A patch of exposed hydrocarbon bordered by charged and polar groups poses a double problem: a binder must cover the oily surface while leaving each polar group either water or a suitable partner. The site on serine acetyltransferase from Bacteroides was of this kind, a largely helical surface mixing aliphatic and aromatic side chains with arginines.

The target sequence was: MNIIELLLSLQLRGWYRIPHFMLALLGLEIPKQVIFNDKNLGGVKFVHRSPGTILHPMTRLGKNVHIYQNVTIGKSRPWDATQKEGGCYIMDDAIICAGAKLLFSDKTLIVGKGTVIGANAVLTQSTGDYEIWAGIPARKIGIRK

The starting design, a minibinder of 63 residues, was: SDEALRIVEEMAAPLFKIVERAPEMTGAERARLPKKAEDEFDAVDTNDIAALERFIEKLQGLN

This is the structural model for those sequences.
Amino acid sequence: MNIIELLLSLQLRGWYRIPHFMLALLGLEIPKQVIFNDKNLGGVKFVHRSPGTILHPMTRLGKNVHIYQNVTIGKSRPWDATQKEGGCYIMDDAIICAGAKLLFSDKTLIVGKGTVIGANAVLTQSTGDYEIWAGIPARKIGIRK
Amino acid sequence: SDEALRIVEEMAAPLFKIVERAPEMTGAERARLPKKAEDEFDAVDTNDIAALERFIEKLQGLN
Repeated sequence: MNIIELLLSLQLRGWYRIPHFMLALLGLEIPKQVIFNDKNLGGVKFVHRSPGTILHPMTRLGKNVHIYQNVTIGKSRPWDATQKEGGCYIMDDAIICAGAKLLFSDKTLIVGKGTVIGANAVLTQSTGDYEIWAGIPARKIGIRK
Repeated sequence: SDEALRIVEEMAAPLFKIVERAPEMTGAERARLPKKAEDEFDAVDTNDIAALERFIEKLQGLN
């Protein structure tokens, strides 16, 4: 486990404020409300220590998810005070590439099992399983074998 | 940055030693120690490197 993953393990064991500050020094924001599959992060990998990655509190991560740097999970309509909390579920084995933006609205945004969200893609709709999505806005461009 | 990574590594090391000792602690001690350490952290000016260094020394002293 890299230093980010170790600090998150401290958060899951009740050491929130100090690890949260240390994550912030390294350029990450990962709220304590983010749900992992178990206390060992369900095998989630913060690739290259994922600097610049910011997760929304309504994020749930499946097993063995890979999250790269500069990933943002957030609301699609920040100006809209009436937007309900949808959240973002990233299913098992998904890969969220560098710079991807996952923007949910009133419904939960689901990244399907084994799906790849390409670098700098802006995802605003749920995917199926084992798909490859890219672009701004993101569209399905392939199937992951 | 390299300085941020150094500070993080210096703060994290004593915390991991405390977590490694947790099975040897009483239930009351396990509950009290994180709160004590985090209450002391709330008084630290995190924009002041010297203050952070002094806090790191205090963390090391808990072991």

All structures and changes in binding described here were predicted, and none was measured.

Initially, the binder's first helix laid Ala4, Leu5, Ile7, Val8 and Met11 across the region around target Phe21, Met22, Leu25 and Leu26. Its second helix ran along the target from Trp15 to Phe21, and its third reached target Ile18 and Phe21. Each step made one mutation in the binder and was judged against the running best.

The first step, p.Lys58Leu in helix 3, ranked higher and became the running best. Neither side chain had a consistent contact with the target, and binder Leu5 lost its packing against target Leu26, so the contacts did not explain the gain.

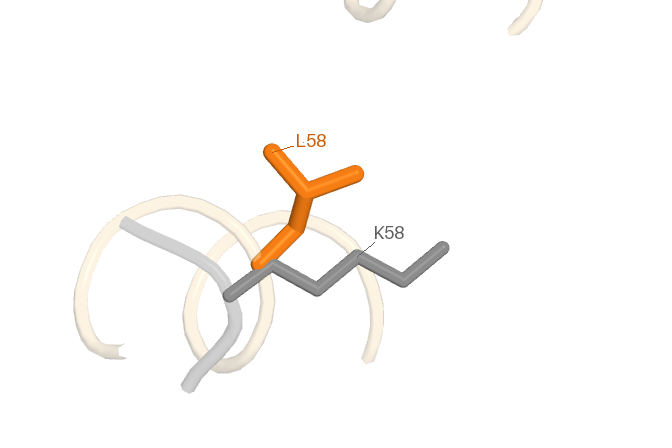
The p.Lys58Leu mutation, with the old side chain gray and the new one orange; target residues, blue in close-ups, are too distant to appear here. The close-ups each come from a single predicted structure, whose polar contacts are dashed; the description keeps to bonds found in a majority of the models.

In helix 2, p.Leu33Asn was predicted to diminish binding sharply and was discarded. Leucine had only grazed target Trp15, yet the variant could not be placed reliably on the target. Asparagine is polar and a poor helix former, so it may have disturbed the binder's own structure.

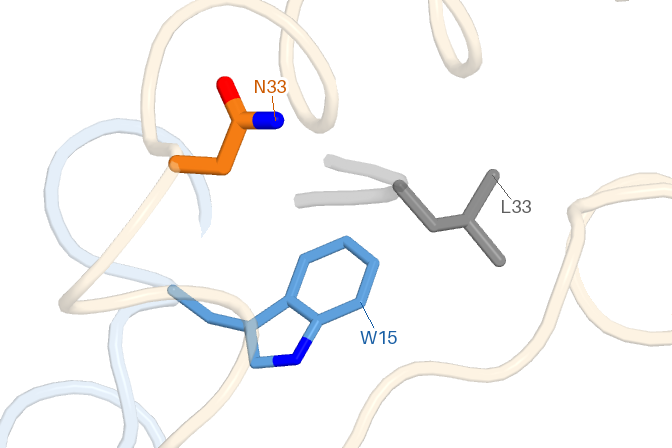
The p.Leu33Asn variant laid onto the earlier design's pose, beside target Trp15.

With p.Ile7Asp in helix 1, the modelled interaction became much weaker. Isoleucine had lightly brushed target Leu25, and aspartate left no dependable binding arrangement. A carboxylate was probably costly to hold so near a nonpolar surface.

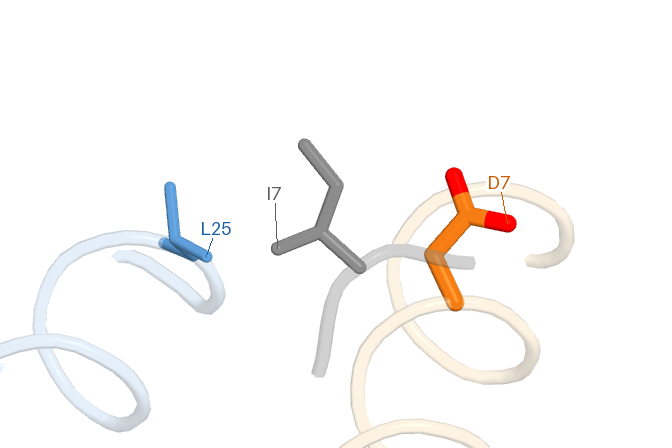
The p.Ile7Asp mutation beside target Leu25.

The next step, p.Phe41His in helix 2, ranked far lower. Phenylalanine had rested against target Ile18 and Phe21, whereas the histidine variant had no well-defined position on the target. Although also aromatic, histidine is smaller and more polar, and presumably suited these hydrophobic partners poorly.

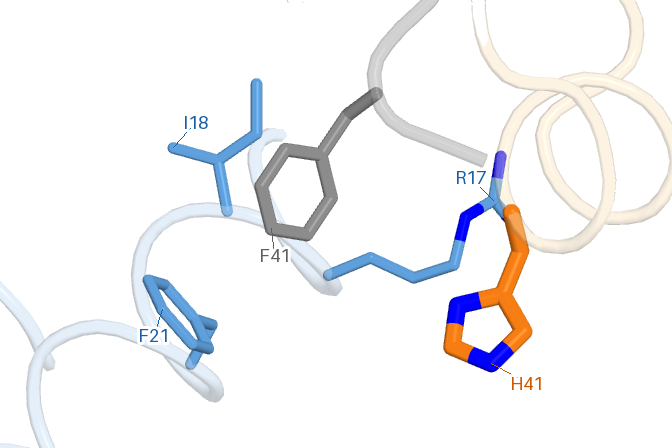
The p.Phe41His variant superimposed on the earlier design's pose, with target Arg17, Ile18 and Phe21.

In helix 3, p.Leu52Gln was predicted to destabilize the complex greatly. Leucine had lain against target Phe21, but with glutamine the docking became uncertain. An amide was likely a poor substitute for hydrocarbon beside that ring. The running best still carried only p.Lys58Leu.

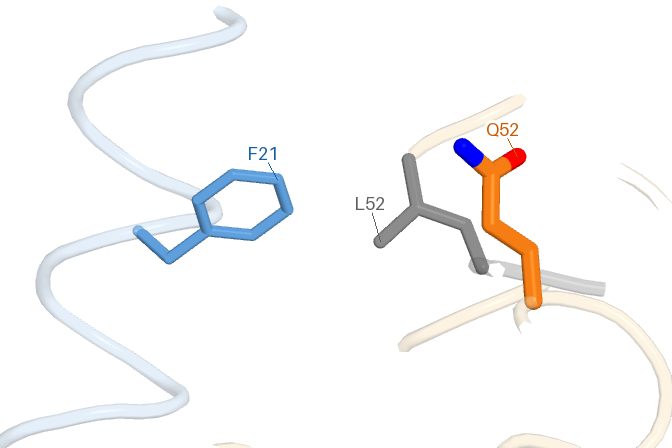
The p.Leu52Gln mutation next to target Phe21.

The helix 2 mutation p.Pro34Val was predicted to boost binding and was kept. Valine met target Trp15, as proline had. Binder Leu33 now settled against that tryptophan too, and binder Leu15 reached target Met22, while binder Phe16 left target Leu10. Valine restores the backbone NH that proline lacks, which may have helped the helix sit against the indole ring.

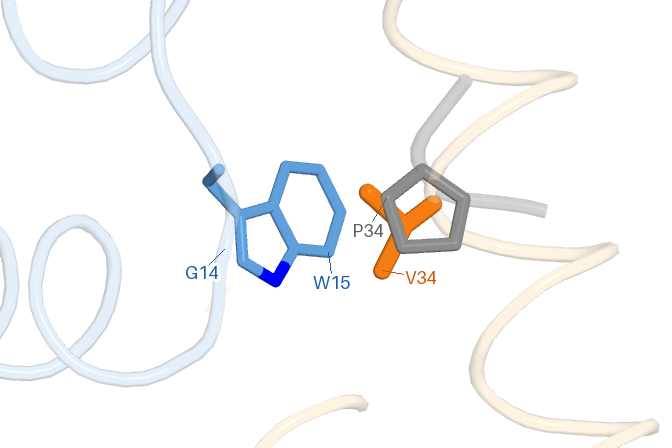
The p.Pro34Val mutation with target Gly14 and Trp15.

In helix 1, p.Ile18Phe left the ranking essentially unchanged and was not adopted. Both side chains leaned on target Trp15. Binder Phe16 regained target Leu10, but binder Leu15, Val19 and Leu33 lost target Met22, Leu10 and Trp15, respectively. The larger ring seemed to redistribute packing without improving it.

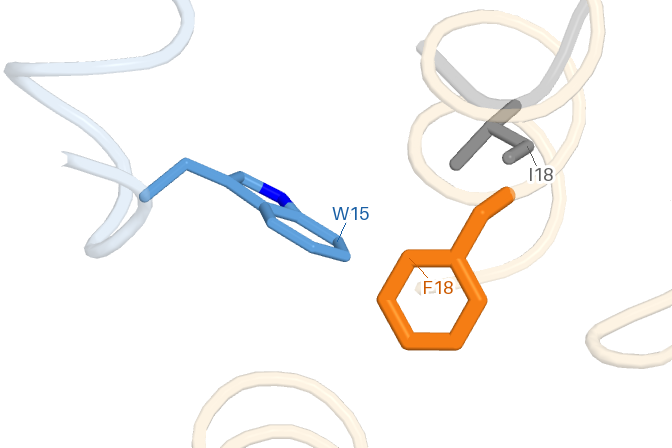
The binder's p.Ile18Phe mutation beside target Trp15.

Back in helix 2, p.Leu33Lys made the modelled interaction far weaker. Leucine's packing against target Trp15 dwindled to a glancing touch with lysine, although binder Phe16 recovered target Leu10. Taken with the asparagine result, this suggested a need for a nonpolar side chain, whether to cover the tryptophan or to support the binder's fold.

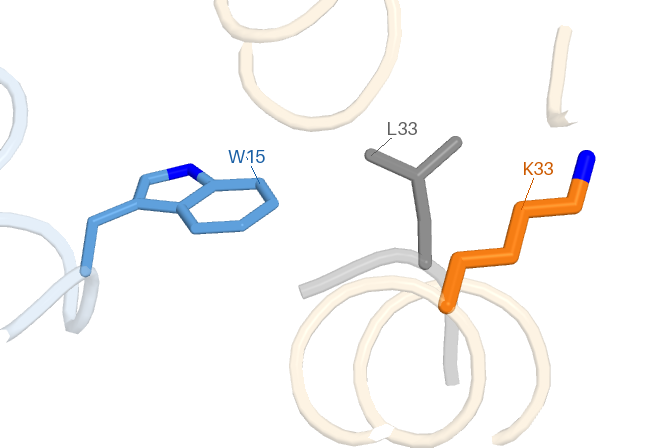
The p.Leu33Lys mutation next to target Trp15.

The step p.Leu5Glu, early in helix 1, was predicted to stabilize the complex and was carried forward. Leucine had made only marginal contact with target Leu26 and Arg49, and glutamate made none that persisted. Replacing a probably exposed hydrocarbon with a negative charge near an arginine may have helped, but no salt bridge was established at this step.

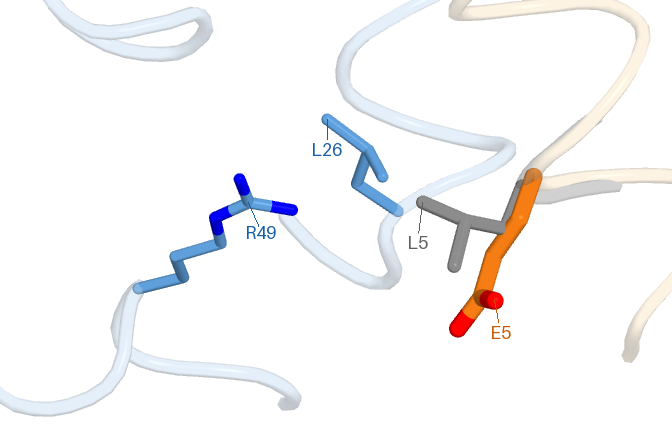
The p.Leu5Glu mutation with target Leu26 and Arg49.

With p.Glu38Ala in helix 2, the design ranked far lower. Glutamate had fitted against the target from Trp15 through Ile18 and formed hydrogen bonds to the backbone of target Arg17 and Ile18. The variant docked differently, its alanine lying against target Ile3 and Leu26 and making a backbone hydrogen bond to target Arg49. The carboxylate had apparently helped to fix the binder's orientation.

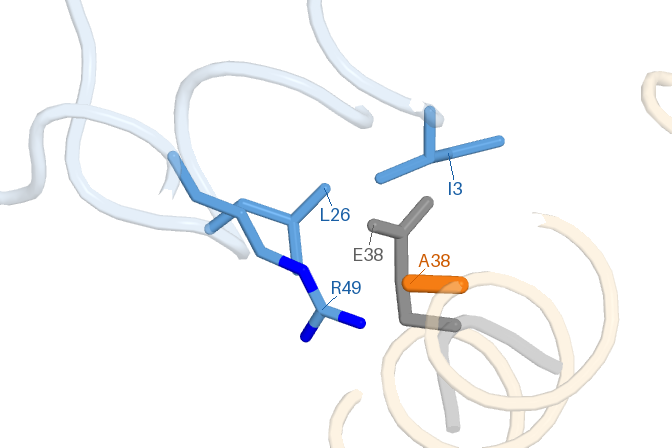
The p.Glu38Ala mutation, with the old binder laid onto the new pose near target Ile3, Leu26 and Arg49.

A turn farther along, p.Phe41Leu was predicted to diminish binding greatly. Leucine retained target Ile18 and Phe21 but lacked the contact that phenylalanine by then made with target Arg17. Helix 1 also changed partners: Ala4 and Ile7 left target Leu25, and Leu15 exchanged target Trp15 for Pro19. Binder Val19 gained target Trp15 and binder Glu5 paired with target Arg49, evidently without compensating. Hydrophobicity alone thus seemed insufficient at position 41.

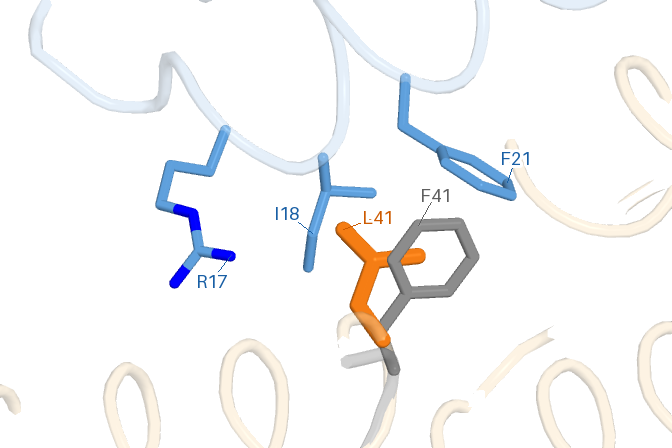
The p.Phe41Leu mutation, with the old binder superimposed on the new pose beside target Arg17, Ile18 and Phe21.

The helix 1 mutation p.Ile7Val ranked about level with the running best, which kept its isoleucine. Valine lay against target Leu25 just as isoleucine did. Given the aspartate result, nonpolar character appeared to matter more here than one extra carbon.

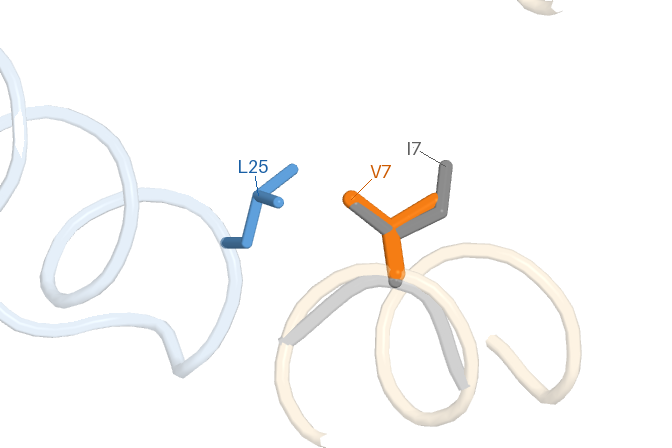
The p.Ile7Val mutation beside target Leu25.

In helix 2, p.Phe41Glu was predicted to destabilize the complex severely. The ring had contacted target Arg17, Ile18 and Phe21, whereas glutamate yielded no trustworthy model of the complex. Any attraction to the arginine was probably outweighed by lost packing and the cost of burying a charge.

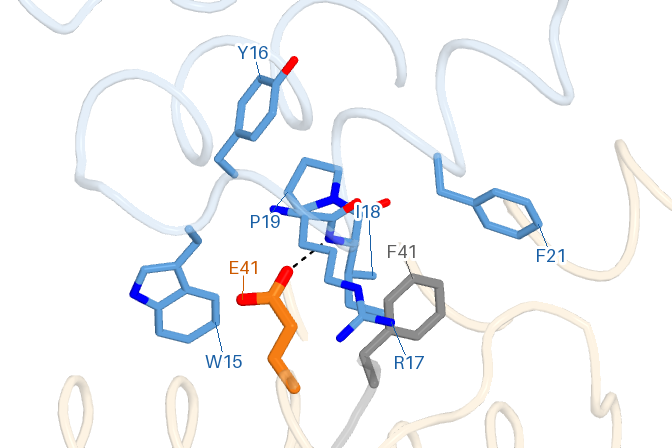
The p.Phe41Glu mutation among target Trp15, Tyr16, Arg17, Ile18, Pro19 and Phe21.

After p.Glu38Thr in the same helix, the modelled interaction was much weaker. Of glutamate's partners, threonine kept only target Arg17, and the hydrogen bonds to the target backbone vanished. Binder Asp42 also stopped packing against that arginine. Threonine, though polar, was presumably too short to replace the carboxylate, consistent with the alanine result.

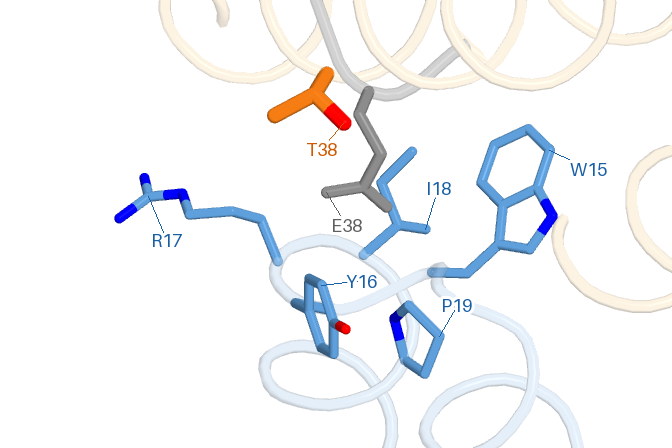
The p.Glu38Thr mutation with target Trp15, Tyr16, Arg17, Ile18 and Pro19.

The helix 3 step p.Leu52Phe ranked far below the running best. Both residues contacted target Phe21, so the contacts offered no explanation. Since glutamine had also fared badly, the position may have required leucine's shape as well as its hydrophobicity.

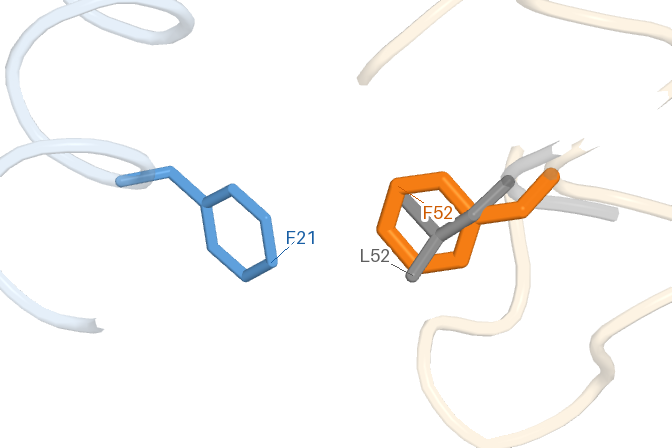
The p.Leu52Phe mutation next to target Phe21.

Also in helix 3, p.Phe55Leu was predicted to diminish binding steeply. Phenylalanine had reached target Ile18, but leucine found no lasting partner on the target. Binder Leu15 and Leu33 also lost target Met22 and Trp15, respectively. New salt bridges, from binder Glu5 to target Arg49 and binder Glu38 to target Arg17, apparently could not repay the missing nonpolar packing.

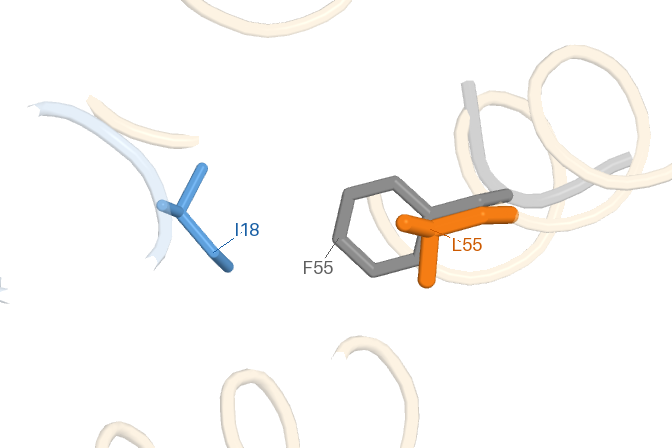
The p.Phe55Leu mutation near target Ile18.

With p.Phe16Arg in helix 1, the modelled interaction grew stronger, and the variant became the running best. Phenylalanine had rested on target Met1 and Leu6. Arginine kept the leucine contact and formed a hydrogen bond to the backbone of target Met1. Its aliphatic stem and polar tip plausibly suited this boundary between hydrocarbon and exposed main chain.

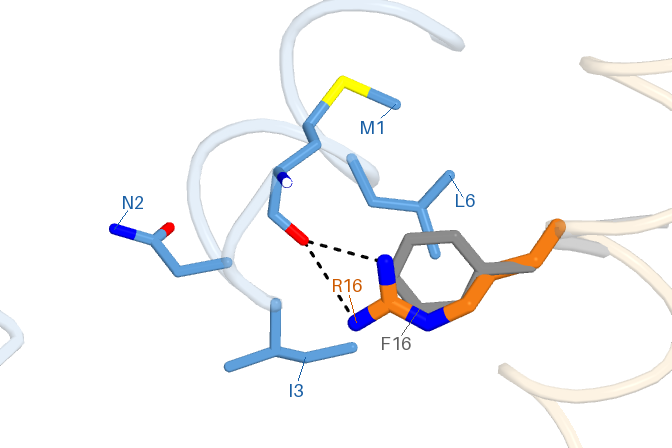
The p.Phe16Arg mutation with target Met1, Asn2, Ile3 and Leu6.

The best design overall carried p.Leu5Glu/p.Phe16Arg/p.Pro34Val/p.Lys58Leu and ranked far higher than the start. Its interface was predicted with confidence and included a salt bridge between binder Glu5 and target Arg49.

Its sequence was: SDEAERIVEEMAAPLRKIVERAPEMTGAERARLVKKAEDEFDAVDTNDIAALERFIELLQGLN

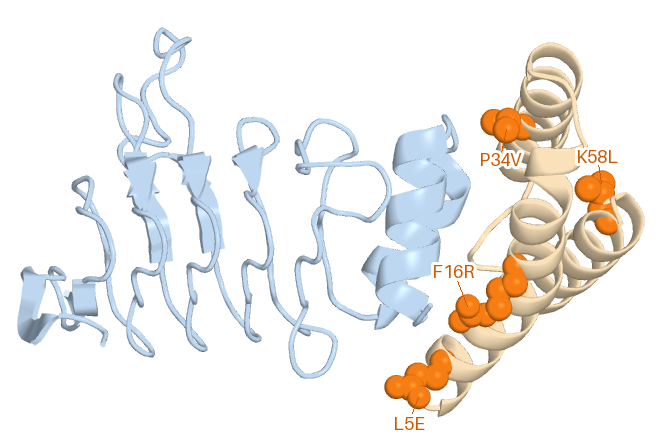
The whole final complex, with the target pale blue, the binder pale orange and the side chains that differ from the start as orange spheres.

The predictions favored a binder that covered target Ile18 and Phe21 with closely fitted hydrophobic side chains: phenylalanine at binder positions 41 and 55, and leucine at 52. Beside these, they favored glutamate at 38, long enough to hydrogen-bond to the target backbone from Tyr16 to Ile18. Target Trp15 was best served by leucine at binder position 33 and valine at 34, with isoleucine or phenylalanine at 18, while target Leu25 accepted isoleucine or valine at binder position 7. Binder Val8, Met11 and Leu15 extended the nonpolar face and binder Asp42 paired with target Arg17, though none of these was varied.

New charges were favored at the rim, as binder Glu5 and Arg16, and leucine was preferred at 58 without any evident target contact. The changes to avoid, by these predictions, were polar or charged residues at binder positions 7, 33, 41 and 52, smaller side chains at 38, 41 and 55, and an aromatic ring at 52.